# Design review: a nanobody against a DUF327 domain-containing protein

Target, a DUF327 domain-containing protein from Eubacteriales (possibly one domain of it): MKIQGVNSNRMVELKDNRIQTKNDFSDNLMKSYQSATKEELENYIKEIKKKGSRLAATKSYVDVKNYKETIKKYLKTVVEYTYSLNKNLGFWENQYYSTVDTINEKLEELTKEILKEEKETLKISSAIDNIQGLLVDIYK

Starting nanobody (VHH): QVQLVESGGGLVQPGRSLRLSCAASGYTLSNRPIAWYRQAPGKQRELVASIDQLDVTRYADSVKGRFTISRDNGKNTVYLQMNSLKPEDTAVYYCNVVREDYWGQGTQVTVSS

The predicted pose of the binder on its target:
């Protein structure tokens, strides 16, 4: 993931809300920012779940595209949120790219399945459930 | 053999634009996380912009609003559009496949009167 001498670490520090700045003064500002952005992330997660359910029901390519686009918006917000909390995110970035790799694989599986003449509902539902879990885990 | 070739660098005046290209051979860039880094003399290489496997982009604060990373899978190429260039953007620019150790040779960008 990283260039020469890549500096890792920092995902472990999200549990403590920017553990590198444990100053109460700084913590109050960070908590306020996190709350607003966290609500936005939760709203995206709900929207993605709704679009996943629609996709499972309609099994249409248009709904795959709409589902994917909403996931992209969510991931953009996750990236912006996480970077606002921590300047040194090498470990988190590695986990992020690994998780996005898996999400992309599942989206490709969905697209292939939707394009089949005989679609397997369980494969579609399973991929959607897997993606949902990955999206919830990525920012926590 | 995998090769990344950066191009499009040059000497330009402040406020002008350049478009850098990162073309790959022996390797497919589609659905891969690609990043642009830059290194000024005597400084460490720093991330400028990245595009992930789902085309989600990220930018260093110093270039937000001025630089745009994009990908053309048909040409197996990633671009960095650099607008409103400033002298502090002077550096060698490298593209890299994130999580892989594939680097190009770099392309020099010099922003000077």
């Amino acid at each position: 993931m990283k260039i020469q001498g890549v500096n890792s670490n920092r995902m472990v520090e999200l549990k403590d809300n920017r553990i590198q700045t444990k100053n109460d003064f700084s913590d109050n500002l960070m908590k306020s920012y996190q709350s607003a952005t966290k609500e936005e992330l939760e709203n995206y997660i709900k929207e993605i779940k709704k679009k996943g359910s629609r996709l499972a029901a309609t099994k249409s390519y248009v709904d795959v595209k709409n589902y994917k686009e909403t996931i992209k918006k969510y991931l953009k917000t996750v990236v912006e949120y996480t970077y606002s909390l921590n300047k040194n995110l090498g470990f988190w970035e590695n986990q992020y790219y690994s998780t996005v790799d898996t999400i992309n694989e599942k989206l490709e599986e969905l697209t292939k399945e939707i394009l089949k003449e005989e679609k397997e509902t369980l494969k579609i539902s399973s991929a959607i459930d897997n993606i949902q879990g990955l999206l919830v885990d990525i920012y926590k | 053999q995998v090769q990344l070739v950066e191009s499009g660098g040059g000497l330009v005046q402040p406020g002008r634009s350049l478009r850098l290209s990162c073309a790959a051979s022996g390797y497919t860039l589609s659905n891969r996380p690609i990043a642009w880094y830059r290194q000024a003399p005597g400084k460490q290489r720093e991330l400028v912009a990245s595009i992930d496997q789902l085309d989600v982009t990220r930018y260093a604060d110093s270039v937000k609003g001025r630089f745009t990373i994009s990908r053309d899978n048909g040409k197996n190429t990633v671009y960095l559009q650099m607008n409103s260039l400033k002298p502090e953007d002077t550096a060698v620019y490298y593209c890299n496949v994130v999580r892989e150790d594939y680097w190009g040779q770099g392309t020099q960008v010099t922003v000077s009167s």

Numbering runs sequentially along each chain, not by an antibody scheme. Nothing here is measured in a lab: both the structures and the effects of edits are computed.

## The site

The site is mostly helical. One stretch of the target presents K72, L75, K76, V79, E80 and Y83, and another runs from E93 through Y96, Y97, V100 and D101 to E108.

The binder's CDR2 spans both. Its D52 hydrogen-bonds to target Y96, Q53 to target D101 and the Y97 backbone, and T57 to target K76, while L54, V56 and R58 supply packing. Binder P33 in CDR1 and V98 and R99 in CDR3 gather around target Y97, and binder N31 hydrogen-bonds to target E108. Each round edits the running best and is compared with it.

## The loops around target Y97 and V100

Round 1 makes L54T/V98Y, and with these in place the binder is predicted to bind far worse. Binder L54 originally lies against target K72, V100, N104 and L107, and V98 against target Y97. The variant has no reliable pose. Threonine may be too short and polar for the first patch, or tyrosine too bulky for the second, but the effects cannot be separated. The start remains the running best.

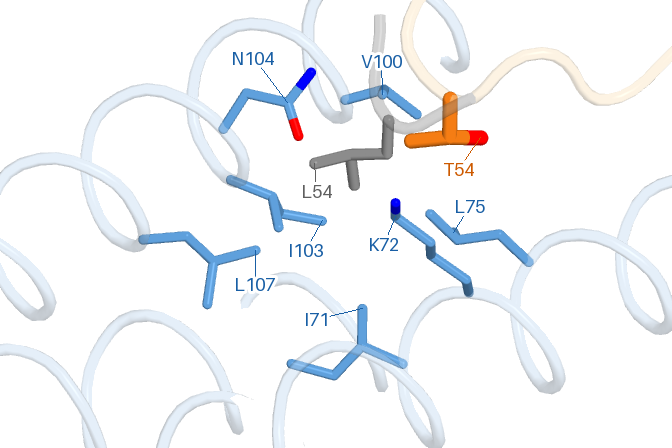
L54T beside target K72, V100, N104 and L107, with the old side chain gray, the new one orange and target residues blue. The close-ups each come from a single predicted structure, whose polar contacts are dashed; the description keeps to bonds found in a majority of the models.

Round 2, P33Y/S50K/R99V, would seem to leave predicted affinity far lower. All three binder positions start near target Y97, though S50 in CDR2 only grazes it, and R99 also forms a salt bridge with target D101. No dependable pose emerges, so crowding by the larger tyrosine and lysine is only a guess. The edits are dropped.

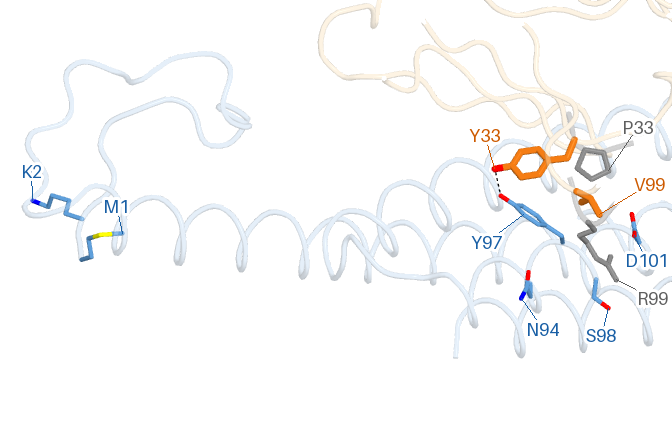
R99V and P33Y with target N94, Y97, S98 and D101.

Given R58M in round 3, the binder is expected to bind about as before. Arginine rests on target V79 and Y83 and pairs with E93, whereas methionine keeps only V79. The pose shifts, and binder S50 gains a hydrogen bond to target Y97. The salt bridge may be dispensable, or the new bond may offset its loss. The edit is not kept.

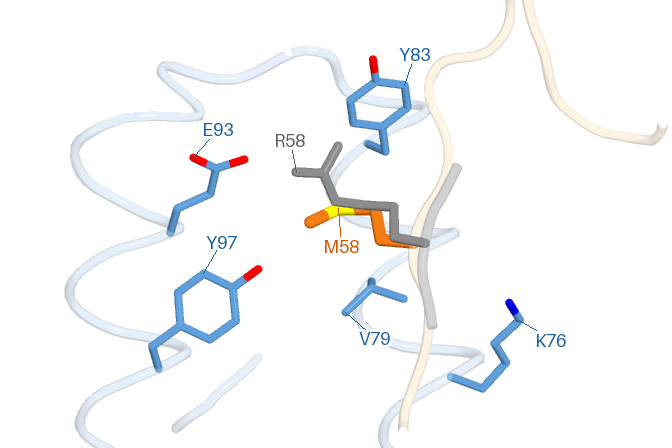
R58M with target V79, Y83, E93 and Y97.

My read on round 4, P33A/L54H, is a large loss in predicted affinity. Binder P33 starts on target Y97 and L54 on the V100/L107 patch, and the variant cannot be placed with confidence. A polar histidine ring may suit that aliphatic surface poorly, although neither edit is tested alone. The start stays in place.

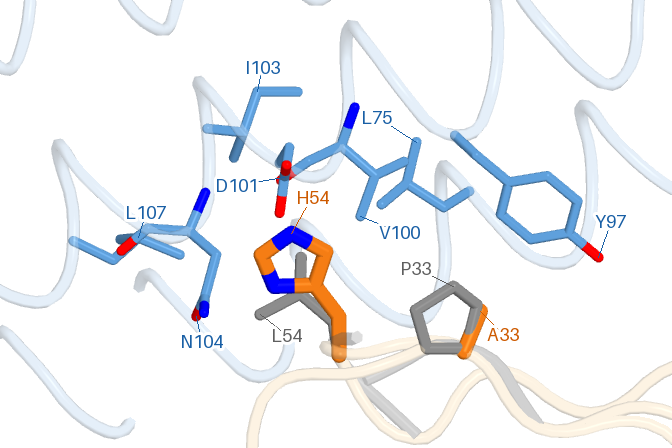
L54H and P33A laid onto the earlier design's pose, with target Y97, V100, N104 and L107.

With R58M/V98P in place in round 5, the binder is predicted to bind better. The pose shifts, and binder M58 touches target V79 and Y83 without arginine's bridge to E93. P98 rests on target Y97, as valine does. Since R58M alone is neutral, the gain points to V98P, by itself or together with methionine. Proline restricts the backbone and may settle CDR3 in a useful shape. This becomes the running best.

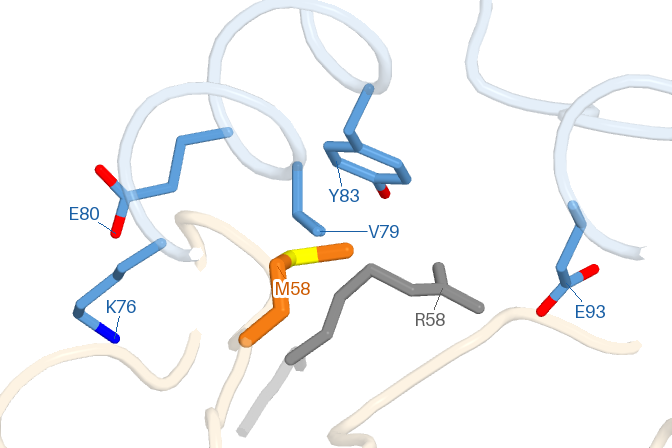
R58M with target V79, E80, Y83 and E93.

## The surface near target Y96 and Y97

Round 6, S50G/D55S, appears to leave computed affinity lower. Binder S50 brushes target Y97, and glycine brushes W92 instead. Position 55, also in CDR2, has no lasting contact before or after. The contacts do not explain the loss, though a more flexible loop might. Neither edit is kept.

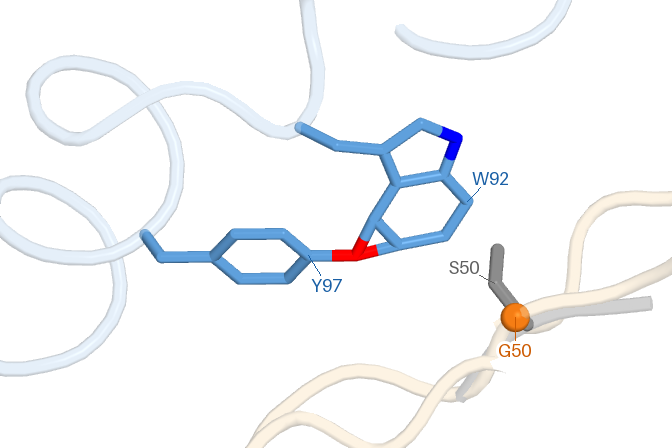
S50G with target W92 and Y97.

If the binder takes S50R/D52E, as in round 7, it is expected to bind far worse. Binder D52 hydrogen-bonds to target Y96 and nestles against Y96 and Y97, with S50 at the edge of Y97. The variant finds no convincing pose. Glutamate keeps the charge but adds length, and arginine is much larger than serine, so either could overfill this space. The running best stands.

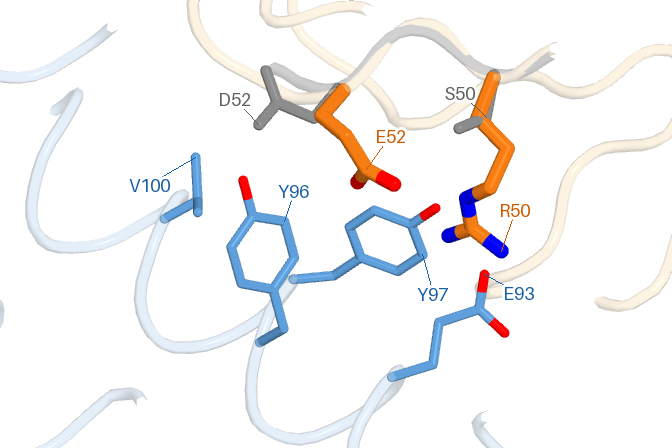
D52E and S50R laid onto the earlier design's pose, with target E93, Y96, Y97 and V100.

Round 8, R32K/P33A/R99L, reads as a gain in predicted affinity. Binder position 32 in CDR1 makes no stable contact either way, and A33 keeps proline's contact with target Y97. L99 gives up the salt bridge to target D101, stays on Y97 and adds N94, while binder S50 gains a hydrogen bond to Y97. Nonpolar side chains of this size may fit the ring better, but no single edit can claim the gain. All three carry forward. Alanine's acceptance here also makes L54H the likelier cause of the loss in round 4.

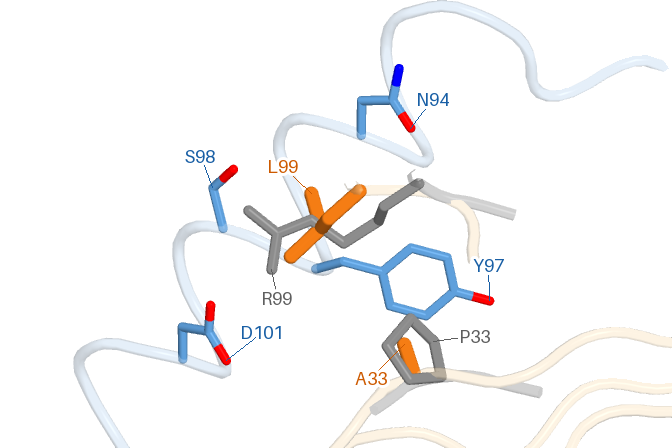
R99L and P33A with target N94, Y97, S98 and D101.

With S50D/D52G/P98W in round 9, the binder is predicted to bind far worse. Beforehand, binder S50 and D52 hydrogen-bond to target Y97 and Y96 respectively, and P98 lies on Y97. Afterward there is no trustworthy pose. Glycine removes a bonding side chain, aspartate brings charge beside the ring and tryptophan adds bulk, so any of them may contribute. All are discarded.

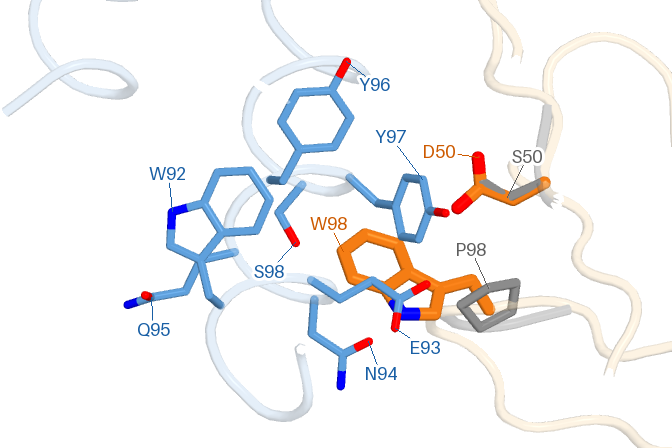
P98W and S50D laid onto the earlier design's pose, with target W92, E93, Y96 and Y97.

## Packing along the two helical stretches

Round 10, L54N/V56I, would seem to leave modelled affinity far lower. In the running best, binder L54 covers target V100, N104 and L107, and V56 sits against K72, L75 and K76. The variant's placement is uncertain. Asparagine is another polar replacement at 54, which fits a need for nonpolar packing, but isoleucine's extra carbon could also crowd position 56. Neither is retained.

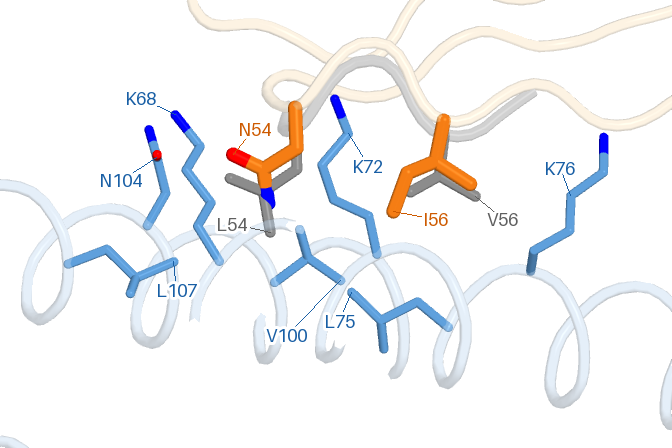
L54N and V56I laid onto the earlier design's pose, with target K72, L75, K76, V100 and L107.

Given P98I in round 11, the binder is expected to bind much the same. Isoleucine meets target Y97, as proline does. Elsewhere, binder D52 picks up target V100 and L99 picks up S98 and D101, while Q53 loses a hydrogen bond to D101. Proline's rigidity therefore seems inessential, at least in this background. The running best keeps P98.

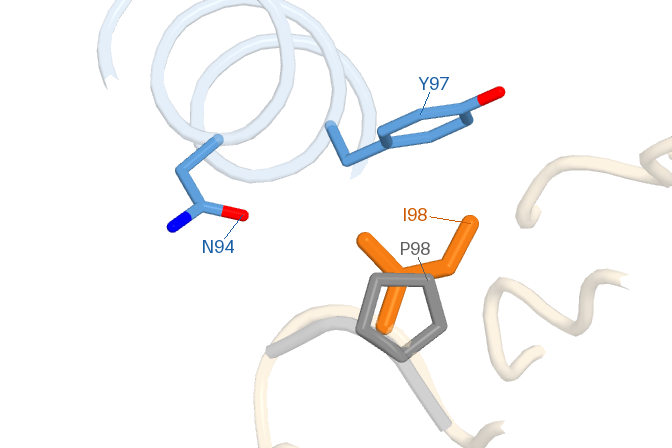
P98I with target N94 and Y97, the old binder laid onto the new pose.

My read on round 12, M58L, is a gain in predicted affinity. Leucine retains methionine's contacts with target V79 and Y83 and adds E80. Its branched, less flexible side chain plausibly fits this helical surface more snugly. This single edit earns the credit and joins the running best.

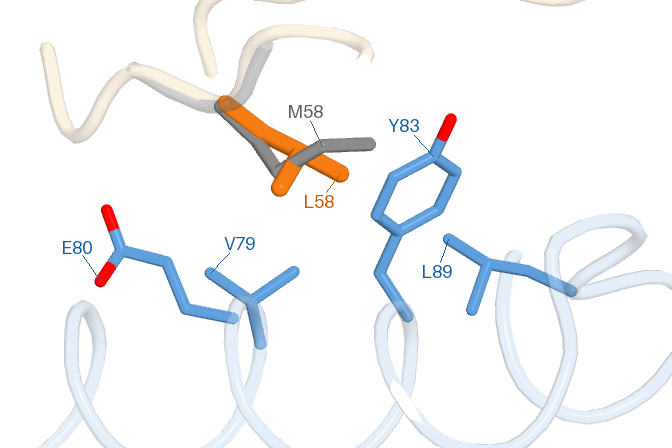
M58L with target V79, E80, Y83 and L89.

## The tip of CDR2

With Q53F in round 13, the binder is predicted to bind far worse. Glutamine hydrogen-bonds to the backbone of target Y97 and leans on V100 and D101. Phenylalanine touches all three plus N104, but cannot make that bond. Binder D52 gains contact with target V100 and the backbone of binder D61 bonds to target Y83, while L58 loses E80. The added contacts apparently cannot replace a well-placed hydrogen bond, so Q53 stays.

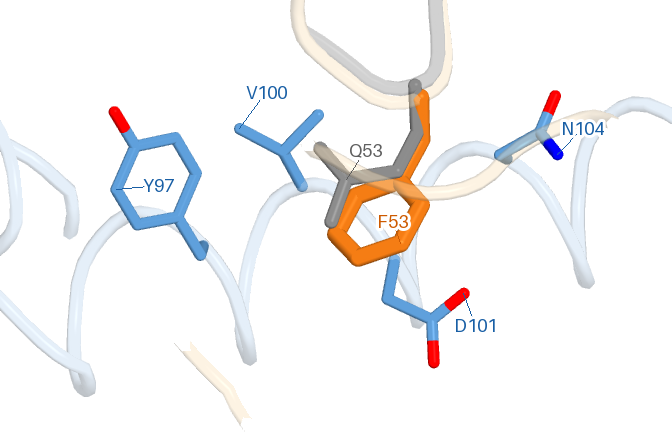
Q53F with target Y97, V100, D101 and N104.

Round 14, D52S/L54F/P98R, appears to leave computed affinity far lower. It alters the binder's partners for target Y96, the V100/L107 patch and Y97 at once, and no reliable pose remains. Serine may fall short of Y96, phenylalanine may be the wrong shape despite being nonpolar, and arginine may be too long or too charged. The causes stay entangled, and the edits are dropped.

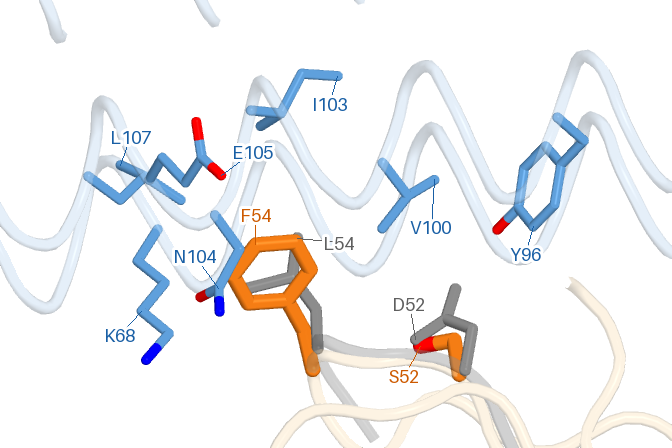
L54F and D52S laid onto the earlier design's pose, with target Y96, V100, N104 and L107.

If the binder takes V56D, as in round 15, it is expected to bind far worse. Valine lies against target K72, L75 and K76, and the aspartate variant has no credible pose. Two lysines might seem to invite an acid, but valine probably uses their hydrocarbon stems along with L75, where burying a charge is costly. V56 stays.

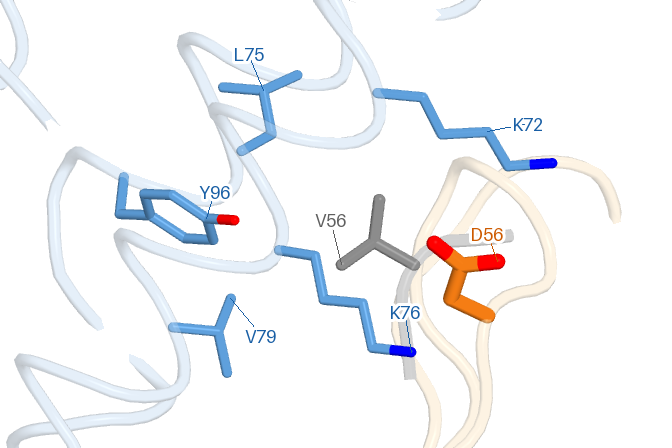
V56D with target K72, L75, K76 and V79.

## The whole interface

The best design overall comes from round 12. It carries R32K/P33A/R58L/V98P/R99L and is predicted to bind far better than the start.

Final sequence: QVQLVESGGGLVQPGRSLRLSCAASGYTLSNKAIAWYRQAPGKQRELVASIDQLDVTLYADSVKGRFTISRDNGKNTVYLQMNSLKPEDTAVYYCNVPLEDYWGQGTQVTVSS

Its interface is modelled with confidence and extends into the binder's framework: L47 rests on target Y83, while D61 and K64 form salt bridges with target K87 and E80 respectively.

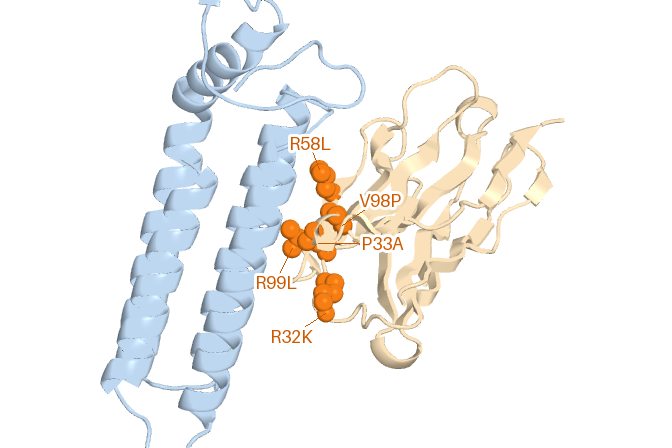
The final complex, with the target pale blue, the binder pale orange and side chains that differ from the start as orange spheres.

The predictions favor a CDR2 that combines precise hydrogen bonds with aliphatic packing. Binder D52, Q53 and T57 bond to target Y96, the Y97 backbone and K76 respectively. L54 covers target V100 and L107, V56 sits by L75, and L58 spans V79, E80 and Y83. Single edits support the choices at 53, 56 and 58, whereas 52 and 54 rest on combined edits and 57 is untested. Around target Y97, the predictions favor small residues at binder 33 and 50 (alanine and serine), proline or isoleucine at 98, and leucine at 99. The starting salt bridges from 58 and 99 appear dispensable.

The predictions argue most clearly against phenylalanine at binder 53 and aspartate at 56. With less certainty about individual causes, they also disfavor replacing S50, D52 or L54, and placing aromatic or long charged side chains at 33, 50 or 98.